# Fitting a nanobody to a DUF1659 protein

How does a binder cover an oily surface while accommodating the charged groups around it? That is the problem posed by this site on a DUF1659 domain-containing protein from Lactobacillaceae, where phenylalanine, valine and leucine side chains lie beside lysine, arginine and aspartate.

Target sequence: MKKTWIKANATYTMVGAGHEKGLRRNFTNVVEDVSDEQLTKFGAVLADLSGDSFEKVVVNNATIIAE

Starting nanobody: EVQLVESGGGLVQAGDSLRLSCTASGRISSDSMMAWFRQAPGKEREFVSVILLGFSPADYADSVRGRFSISADSAKNTVYLQMNSLKPEDTAVYYCAVERDPDSTRLRGPSDYKHWGQGTQVTVSS

Folding the sequences together gives this model.
């Protein structure tokens, strides 16, 4: 069995004027060993840049398991 | 002391693409934000794009979103700015910068950055 990590993305939910129910922003090419601290820092930076609030982030990883 | 050197600027036509590079000498933490700014004649430096090293996701000013792409190659200590669909309004000196305080989340203004390159000129003719 060979396990190979392929990719990850992070989907941030931003809340603010004009998107009070949440605007989803998806970011690809997230590194395999991303930390909670990195995710939180980037979310806070996104909030600062847009004037929104960072509500949550979802990280999706893709891994192949093959012979 | 970190030193930043930009390269890749030039004169291009509207609609062309150009790729800028910023190479750092010295140590930059993988938790550091690096950014591109630009300054058109008679204007203040304005934010273009930012990337969190070691993480790879990035964000952009609205005026360039969808046209510009920032990336990093940590093995080469280099950050890139791919500029597609260039407009005359993109004419400026482009600077790369490293955030002043890794614990701060304020990154939109030039005062939020500590180390700056000398800049590379991009001129887009109509």
């Amino acid at each position: 069995m060979k396990k190979t990590w392929i990719k990850a993305n992070a989907t941030y939910t931003m809340v603010g004027a004009g998107h009070e129910k949440g605007l989803r922003r998806n970011f690809t090419n997230v590194v395999e060993d991303v930390s909670d601290e990195q995710l939180t820092k980037f979310g806070a930076v996104l909030a600062d840049l847009s004037g929104d609030s960072f509500e949550k982030v979802v990280v999706n990883n893709a891994t192949i398991i093959a012979e | 002391e970190v030193q930043l050197v930009e390269s890749g600027g030039g004169l291009v036509q509207a609609g062309d693409s150009l790729r800028l590079s910023c190479t750092a000498s010295g140590r930059i933490s993988s938790d550091s934000m690096m950014a591109w700014f630009r300054q058109a004649p008679g204007k203040e430096r304005e934010f273009v794009s930012v990337i969190l090293l070691g993480f790879s996701p990035a964000d952009y000013a609205d005026s360039v979103r969808g046209r510009f792409s920032i990336s990093a190659d940590s093995a080469k200590n280099t950050v890139y700015l791919q500029m597609n669909s260039l407009k005359p309004e993109d004419t400026a000196v482009y600077y790369c910068a490293v955030e002043r305080d890794p614990d701060s989340t304020r990154l939109r203004g030039p005062s939020d950055y500590k180390h700056w390159g000398q800049g590379t000129q991009v001129t887009v003719s109509s």

All structures and binding changes here come from a computational model, and none is measured. Numbering runs sequentially along each chain, without an antibody scheme. Each step mutates the running best nanobody, and its mutations carry forward only if predicted binding improves.

## The helical face and neighbouring strand

Can I order M to K at position 33, L to Y at position 52 and L to M at position 107 without losing binding?

No, predicted binding drops. Binder M33 lies against target K41 and V45, and binder L52 against target Q38 and F42. Binder L107 touches target V45 and makes a backbone hydrogen bond to target D48. The variant cannot be placed reliably, and no single mutation can be blamed.

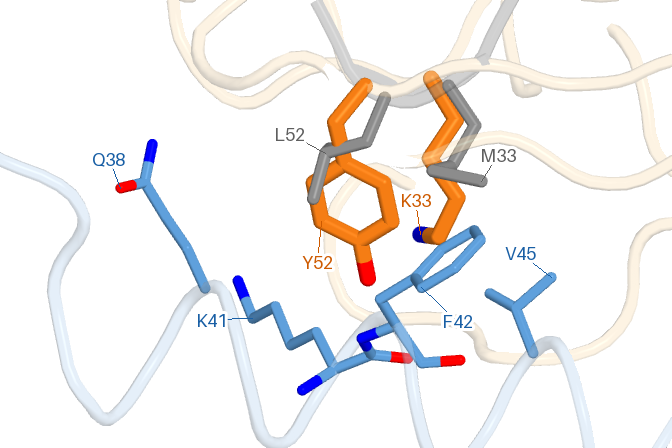
L to Y at position 52 and M to K at position 33, with old side chains gray, new ones orange, and target Q38, K41, F42 and V45 blue. In every panel, a dashed line is a polar contact in that particular model; a bond that most other predictions lack is treated as absent in the text.

True or false: G to A at position 54, S to K at position 56 and P to Y at position 57 weaken binding.

True, the model expects weaker binding. In CDR2, G54 and S56 only graze a target loop, while P57 rests on target F27 and F42. Three larger residues may crowd this stretch, but the new arrangement is uncertain.

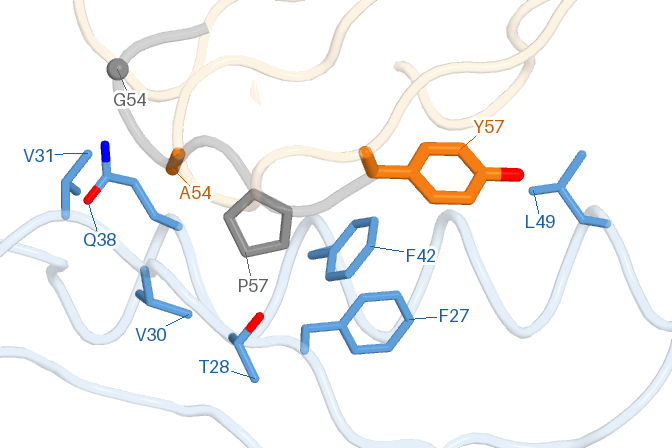
P to Y at position 57 and G to A at position 54, near target F27, V31, Q38 and F42.

What does R to Y at position 108 do to affinity?

It reduces predicted affinity. R108 in CDR3 leans on target L49 and hydrogen-bonds to its backbone. A rigid ring may be unable to copy arginine's reach, though there is no dependable structure to confirm this.

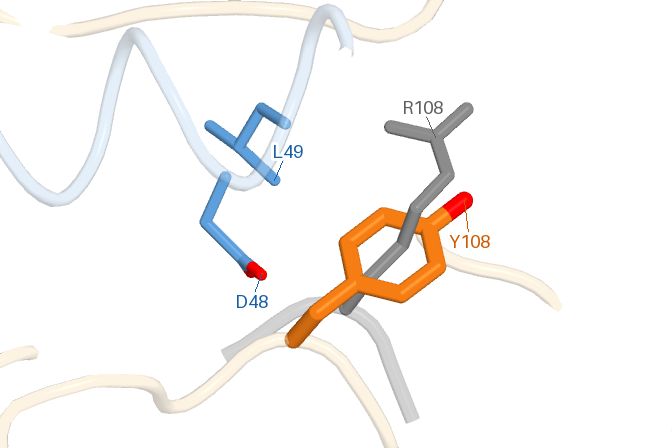
R to Y at position 108, overlaid on the earlier pose beside target D48 and L49.

Can I safely combine P to A at position 57, A to G at position 58 and T to Y at position 105?

Yes, binding should improve, and all three carry forward. Binder A57 keeps its contact with target F27, while binder G58, like the alanine before it, only brushes target F27 and F42. In CDR3, T105 touches target A44, whereas Y105 also reaches target K41. Wider coverage or a freer CDR2 backbone could explain the gain.

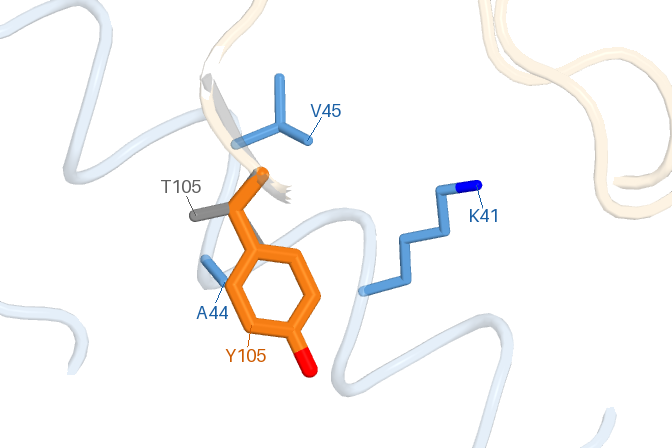
T to Y at position 105, with target K41, A44 and V45.

True or false: with G to T at position 58, the nanobody binds less well than the running best.

True, predicted binding falls sharply, and the complex becomes uncertain. Binder G58 hardly meets target F27 and F42, so its value may lie in its small size or in backbone angles that a branched residue resists.

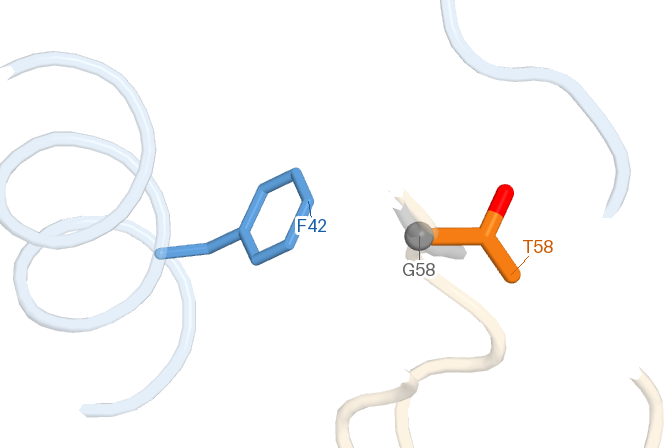
G to T at position 58, beside target F42.

What happens to affinity with G to L at position 58, P to A at position 102 and Y to W at position 105?

It drops steeply in the model, which finds no trustworthy placement. Beforehand, P102 in CDR3 makes a backbone hydrogen bond to target K41, and binder Y105 covers target K41 and A44. The previous step makes the lost glycine a suspect, without clearing the other mutations.

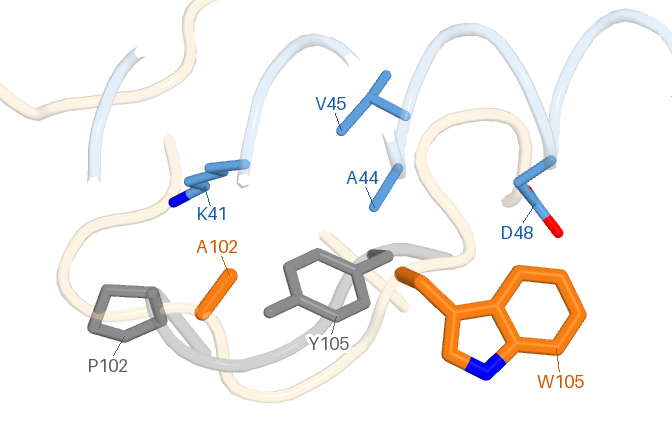
Y to W at position 105 and P to A at position 102, overlaid on the earlier pose near target K41, A44, V45 and D48.

Can I order M to Y at position 33 without worrying about binding?

No, binding is expected to drop. M33 in CDR1 offers a flexible, nonpolar surface to target K41 and V45. Tyrosine brings both a ring and a hydroxyl, and the modelled complex is too uncertain to show which matters.

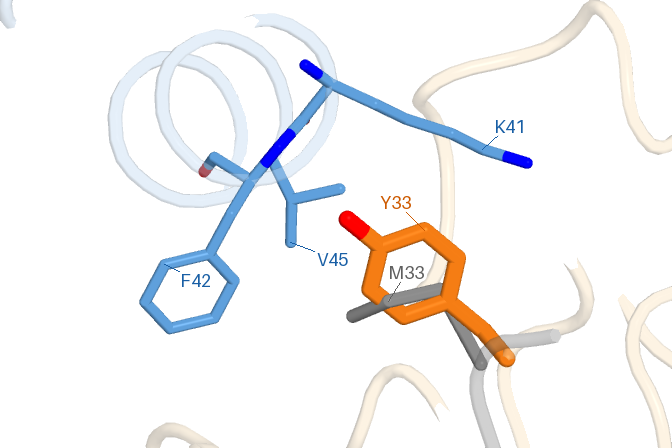
M to Y at position 33, with target K41, F42 and V45.

True or false: A to Q at position 57 costs binding.

False, predicted binding stays about the same, and the running best keeps A57. Alanine sits against target F27, while glutamine skims target N26, F27, T28 and F42, apparently gaining nothing from its length.

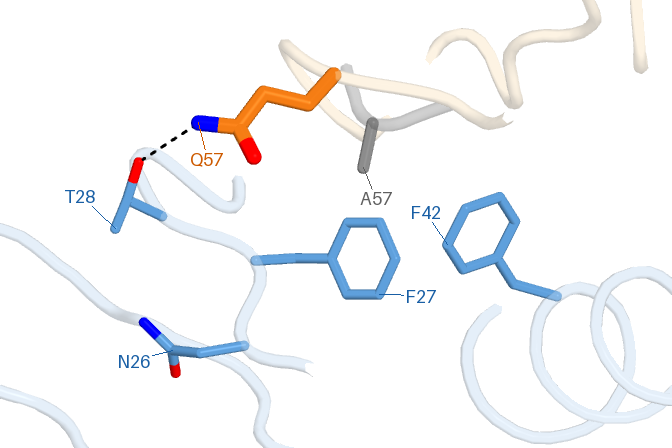
A to Q at position 57, with target N26, F27, T28 and F42.

## The hydrophobic patch around target F42

Please excuse the basic question, but what does F to M at position 55 do to affinity?

It raises predicted affinity, so M55 is kept. F55 in CDR2 nestles among target A10, Y12, V30, V34, L39 and F42. Methionine gives up target A10, adds target Q38 and retains the rest. Its flexible chain may follow this pocket's shape better than a flat ring.

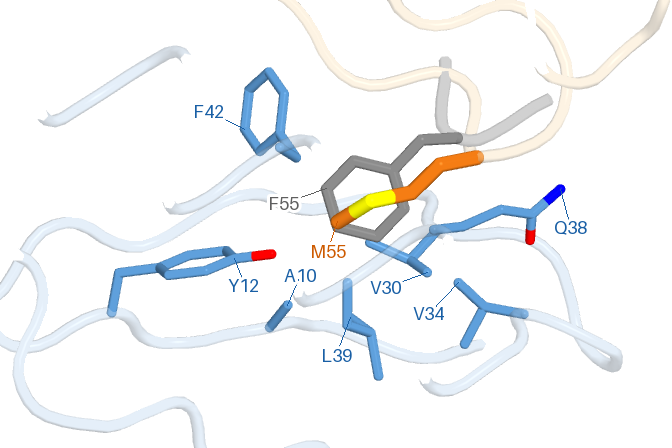
F to M at position 55, among target A10, Y12, V30, V34, Q38, L39 and F42.

Can I pair M to F at position 33 with V to L at position 50 and preserve binding?

Yes, the model predicts an improvement, and both join the running best. Binder F33 keeps target K41 and V45 and adds target F42. In CDR2, L50 settles onto target V45 and L49, which valine scarcely reaches. Either could supply the gain. The contrast with tyrosine at position 33 suggests that a hydroxyl is unwelcome there, although that variant also lacks L50.

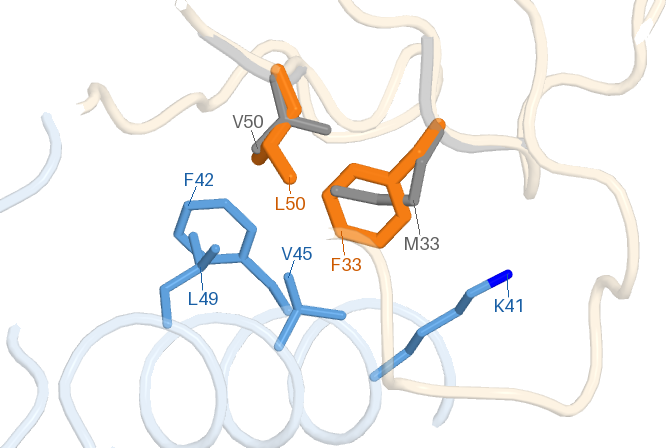
M to F at position 33 and V to L at position 50, with target K41, F42, V45 and L49.

True or false: M to F at position 55, G to A at position 58 and Y to T at position 105 weaken binding.

True, and the predicted loss is large. Binder F55 misses target Y12, which methionine reaches. Binder T105 touches only target A44, where tyrosine now covers target A44, V45 and D48. Position 58 remains in faint contact. Reduced packing is a plausible cause.

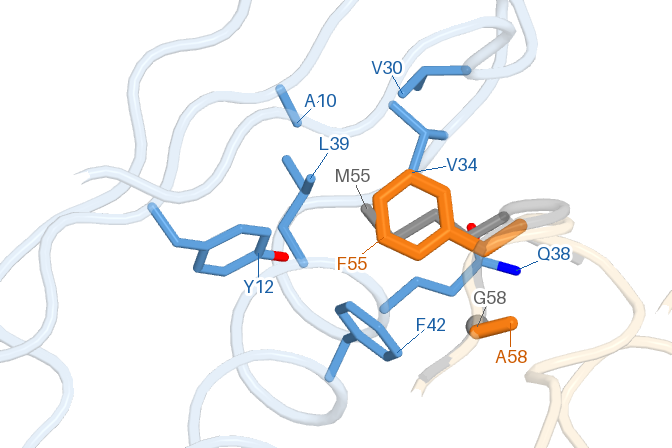
M to F at position 55 and G to A at position 58, near target Y12, V30, V34, L39 and F42.

How does affinity respond to S to Q at position 56, G to I at position 58 and R to N at position 106?

It is predicted to fall a long way. All three original residues touch lightly, with S56 near target N29 and R106 of CDR3 near target D48. No reliable complex emerges, but a branched residue replacing binder G58 is again a reasonable suspect.

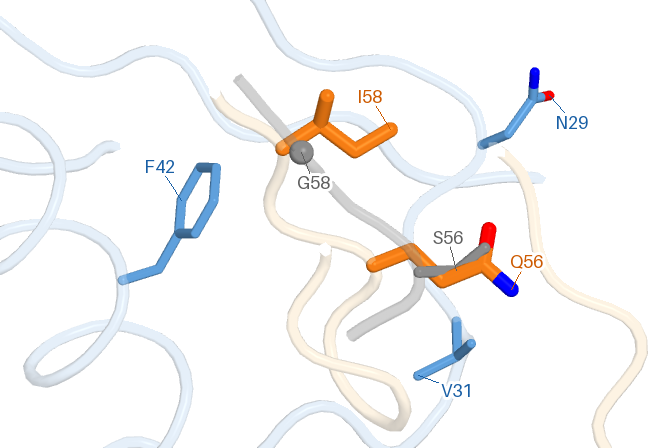
G to I at position 58 and S to Q at position 56, overlaid on the earlier pose near target N29, V31 and F42.

Can I order M to F at position 55 alone without losing binding?

No, computed binding drops greatly. Both side chains meet target Y12, V30, V34, L39 and F42, so the contacts do not explain the difference. This mutation alone could account for much of the loss in the earlier triple reversal.

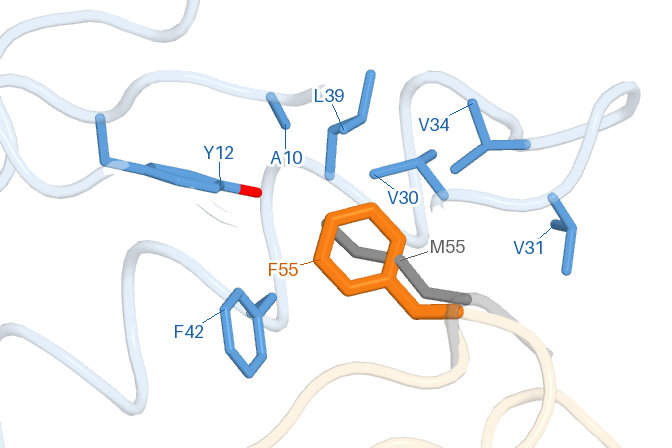
M to F at position 55, among target Y12, V30, V34, L39 and F42.

True or false: M to L at position 55, E to W at position 99 and R to M at position 108 reduce binding.

True, by a wide margin in the model. Binder L55 reaches only V30 and F42 in the target pocket. In CDR3, W99 forfeits the salt bridge from E99 to target K41 and finds no steady partner. Binder M108 touches target D48 and L49 but loses arginine's hydrogen bond. Other contacts shift too, so the damage may be shared.

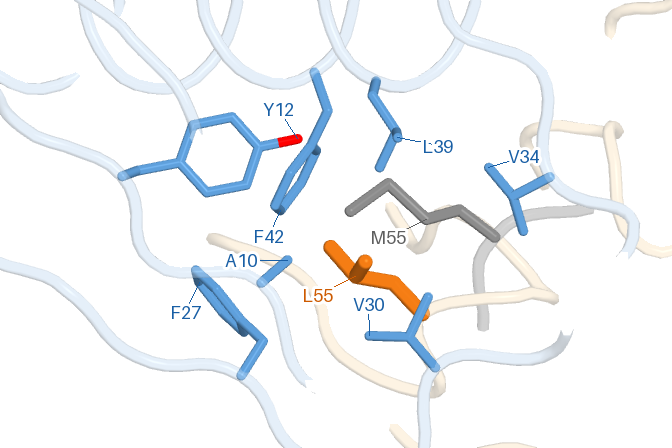
M to L at position 55, among target Y12, V30, V34, L39 and F42.

## The polar rim and adjoining loop

What do G to N at position 54 and P to E at position 102 do to affinity?

They greatly reduce predicted affinity. Binder N54 hydrogen-bonds to target Q38, which glycine only grazes, but binder E102 loses proline's backbone hydrogen bond to target K41. Placing an acid near a lysine does not guarantee a salt bridge.

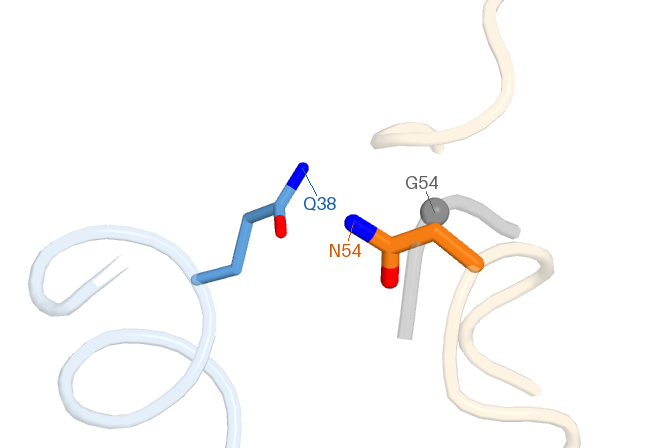
G to N at position 54, beside target Q38.

Can I safely introduce G to R at position 54 and G to F at position 58?

No, binding should be far weaker. Where the glycines hardly touch, R54 forms a salt bridge with target D33 and F58 rests on target F27. Yet binder D31 loses its backbone hydrogen bond to target K41, and binder L50 and L52 lose target V45 and Q38, respectively. The added bulk may unseat the surrounding interface.

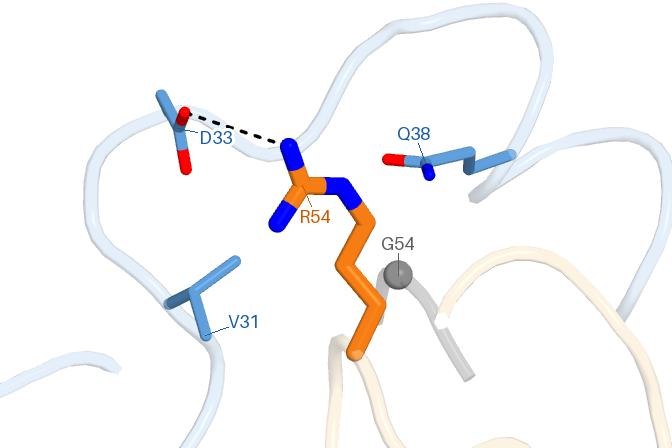
G to R at position 54, with target V31, D33 and Q38.

True or false: with S to P at position 56, the nanobody binds less well.

False, it is predicted to bind better, and P56 is kept. Both residues merely brush target T28, N29 and V31, and binder M55 even loses target V34, so contacts do not explain the gain. Proline may hold CDR2 in a useful shape.

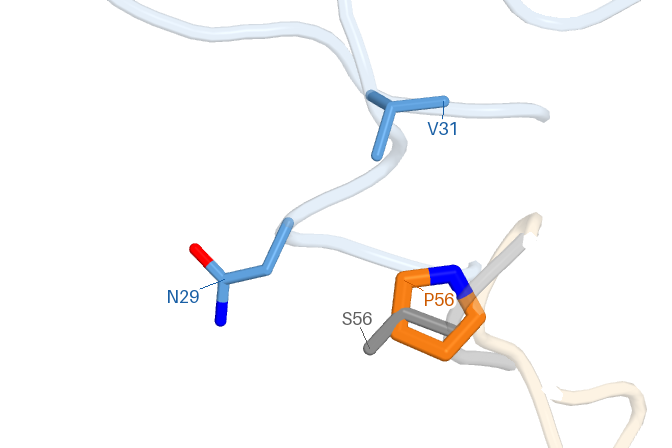
S to P at position 56, near target N29 and V31.

What becomes of affinity with D to S at position 59 and R to T at position 108?

Modelled affinity falls sharply. D59 in CDR2 forms a salt bridge with target R25 and lies against target L46 and L49, whereas serine keeps only glancing contacts. Binder T108 hydrogen-bonds to target D48 in place of the target L49 backbone, and binder D31 loses its hydrogen bonds. The missing charge pair probably contributes.

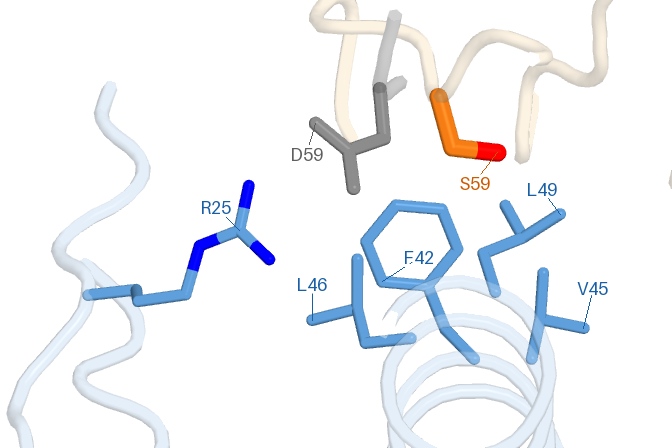
D to S at position 59, with target R25, F42, V45, L46 and L49.

Can I order G to M at position 54 without worrying about binding?

No, a large drop is predicted. Methionine gains packing against target Q38, and binder R106 against target D48, but the salt bridge between binder E99 and target K41 disappears. A side chain here again seems to disturb the fit elsewhere.

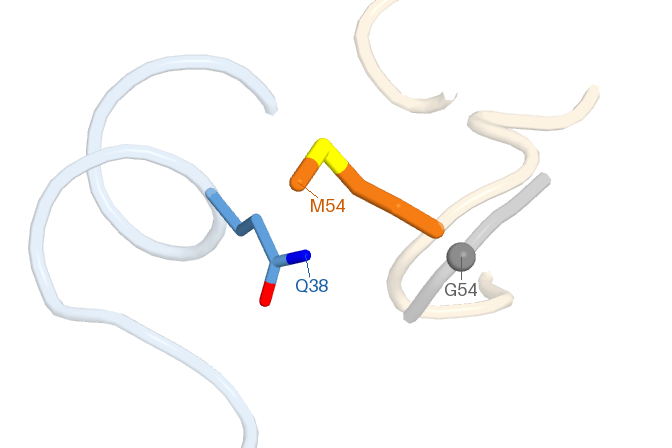
G to M at position 54, beside target Q38.

## The whole interface

The best design carries F33, L50, M55, P56, A57, G58 and Y105. Its interface is confidently modelled, and it is predicted to bind far better than the starting nanobody.

Final sequence: EVQLVESGGGLVQAGDSLRLSCTASGRISSDSFMAWFRQAPGKEREFVSLILLGMPAGDYADSVRGRFSISADSAKNTVYLQMNSLKPEDTAVYYCAVERDPDSYRLRGPSDYKHWGQGTQVTVSS

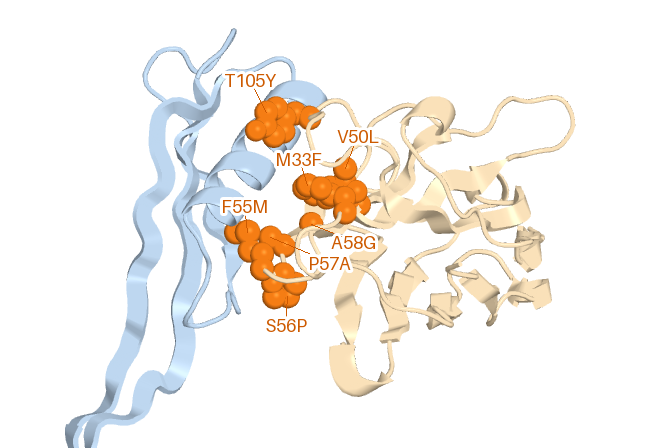
The final complex, with the target pale blue, the binder pale orange and side chains that differ from the start as orange spheres.

What does this target want from a binder?

The predictions favor close nonpolar packing over target F42, V45 and L49, supplied here by binder F33, F47, L50 and L52. Binder Y105 extends that cover over target K41 and A44, though F33, L50 and Y105 are supported only in combinations. In the pocket by target Y12 and L39, the model prefers flexible methionine to phenylalanine at position 55.

In the surrounding CDR2 loop, the predictions favor glycine at positions 54 and 58 and proline at position 56, while position 57 accepts alanine or glutamine. At the rim, they favor keeping acidic D59 and E99 opposite target R25 and K41, and R108 reaching the backbone of target L49. Binder D31 and P102 add backbone hydrogen bonds to target K41.

The predictions argue against tyrosine at positions 33 and 108, and against replacing either of those glycines, even when the new side chain makes an attractive contact of its own.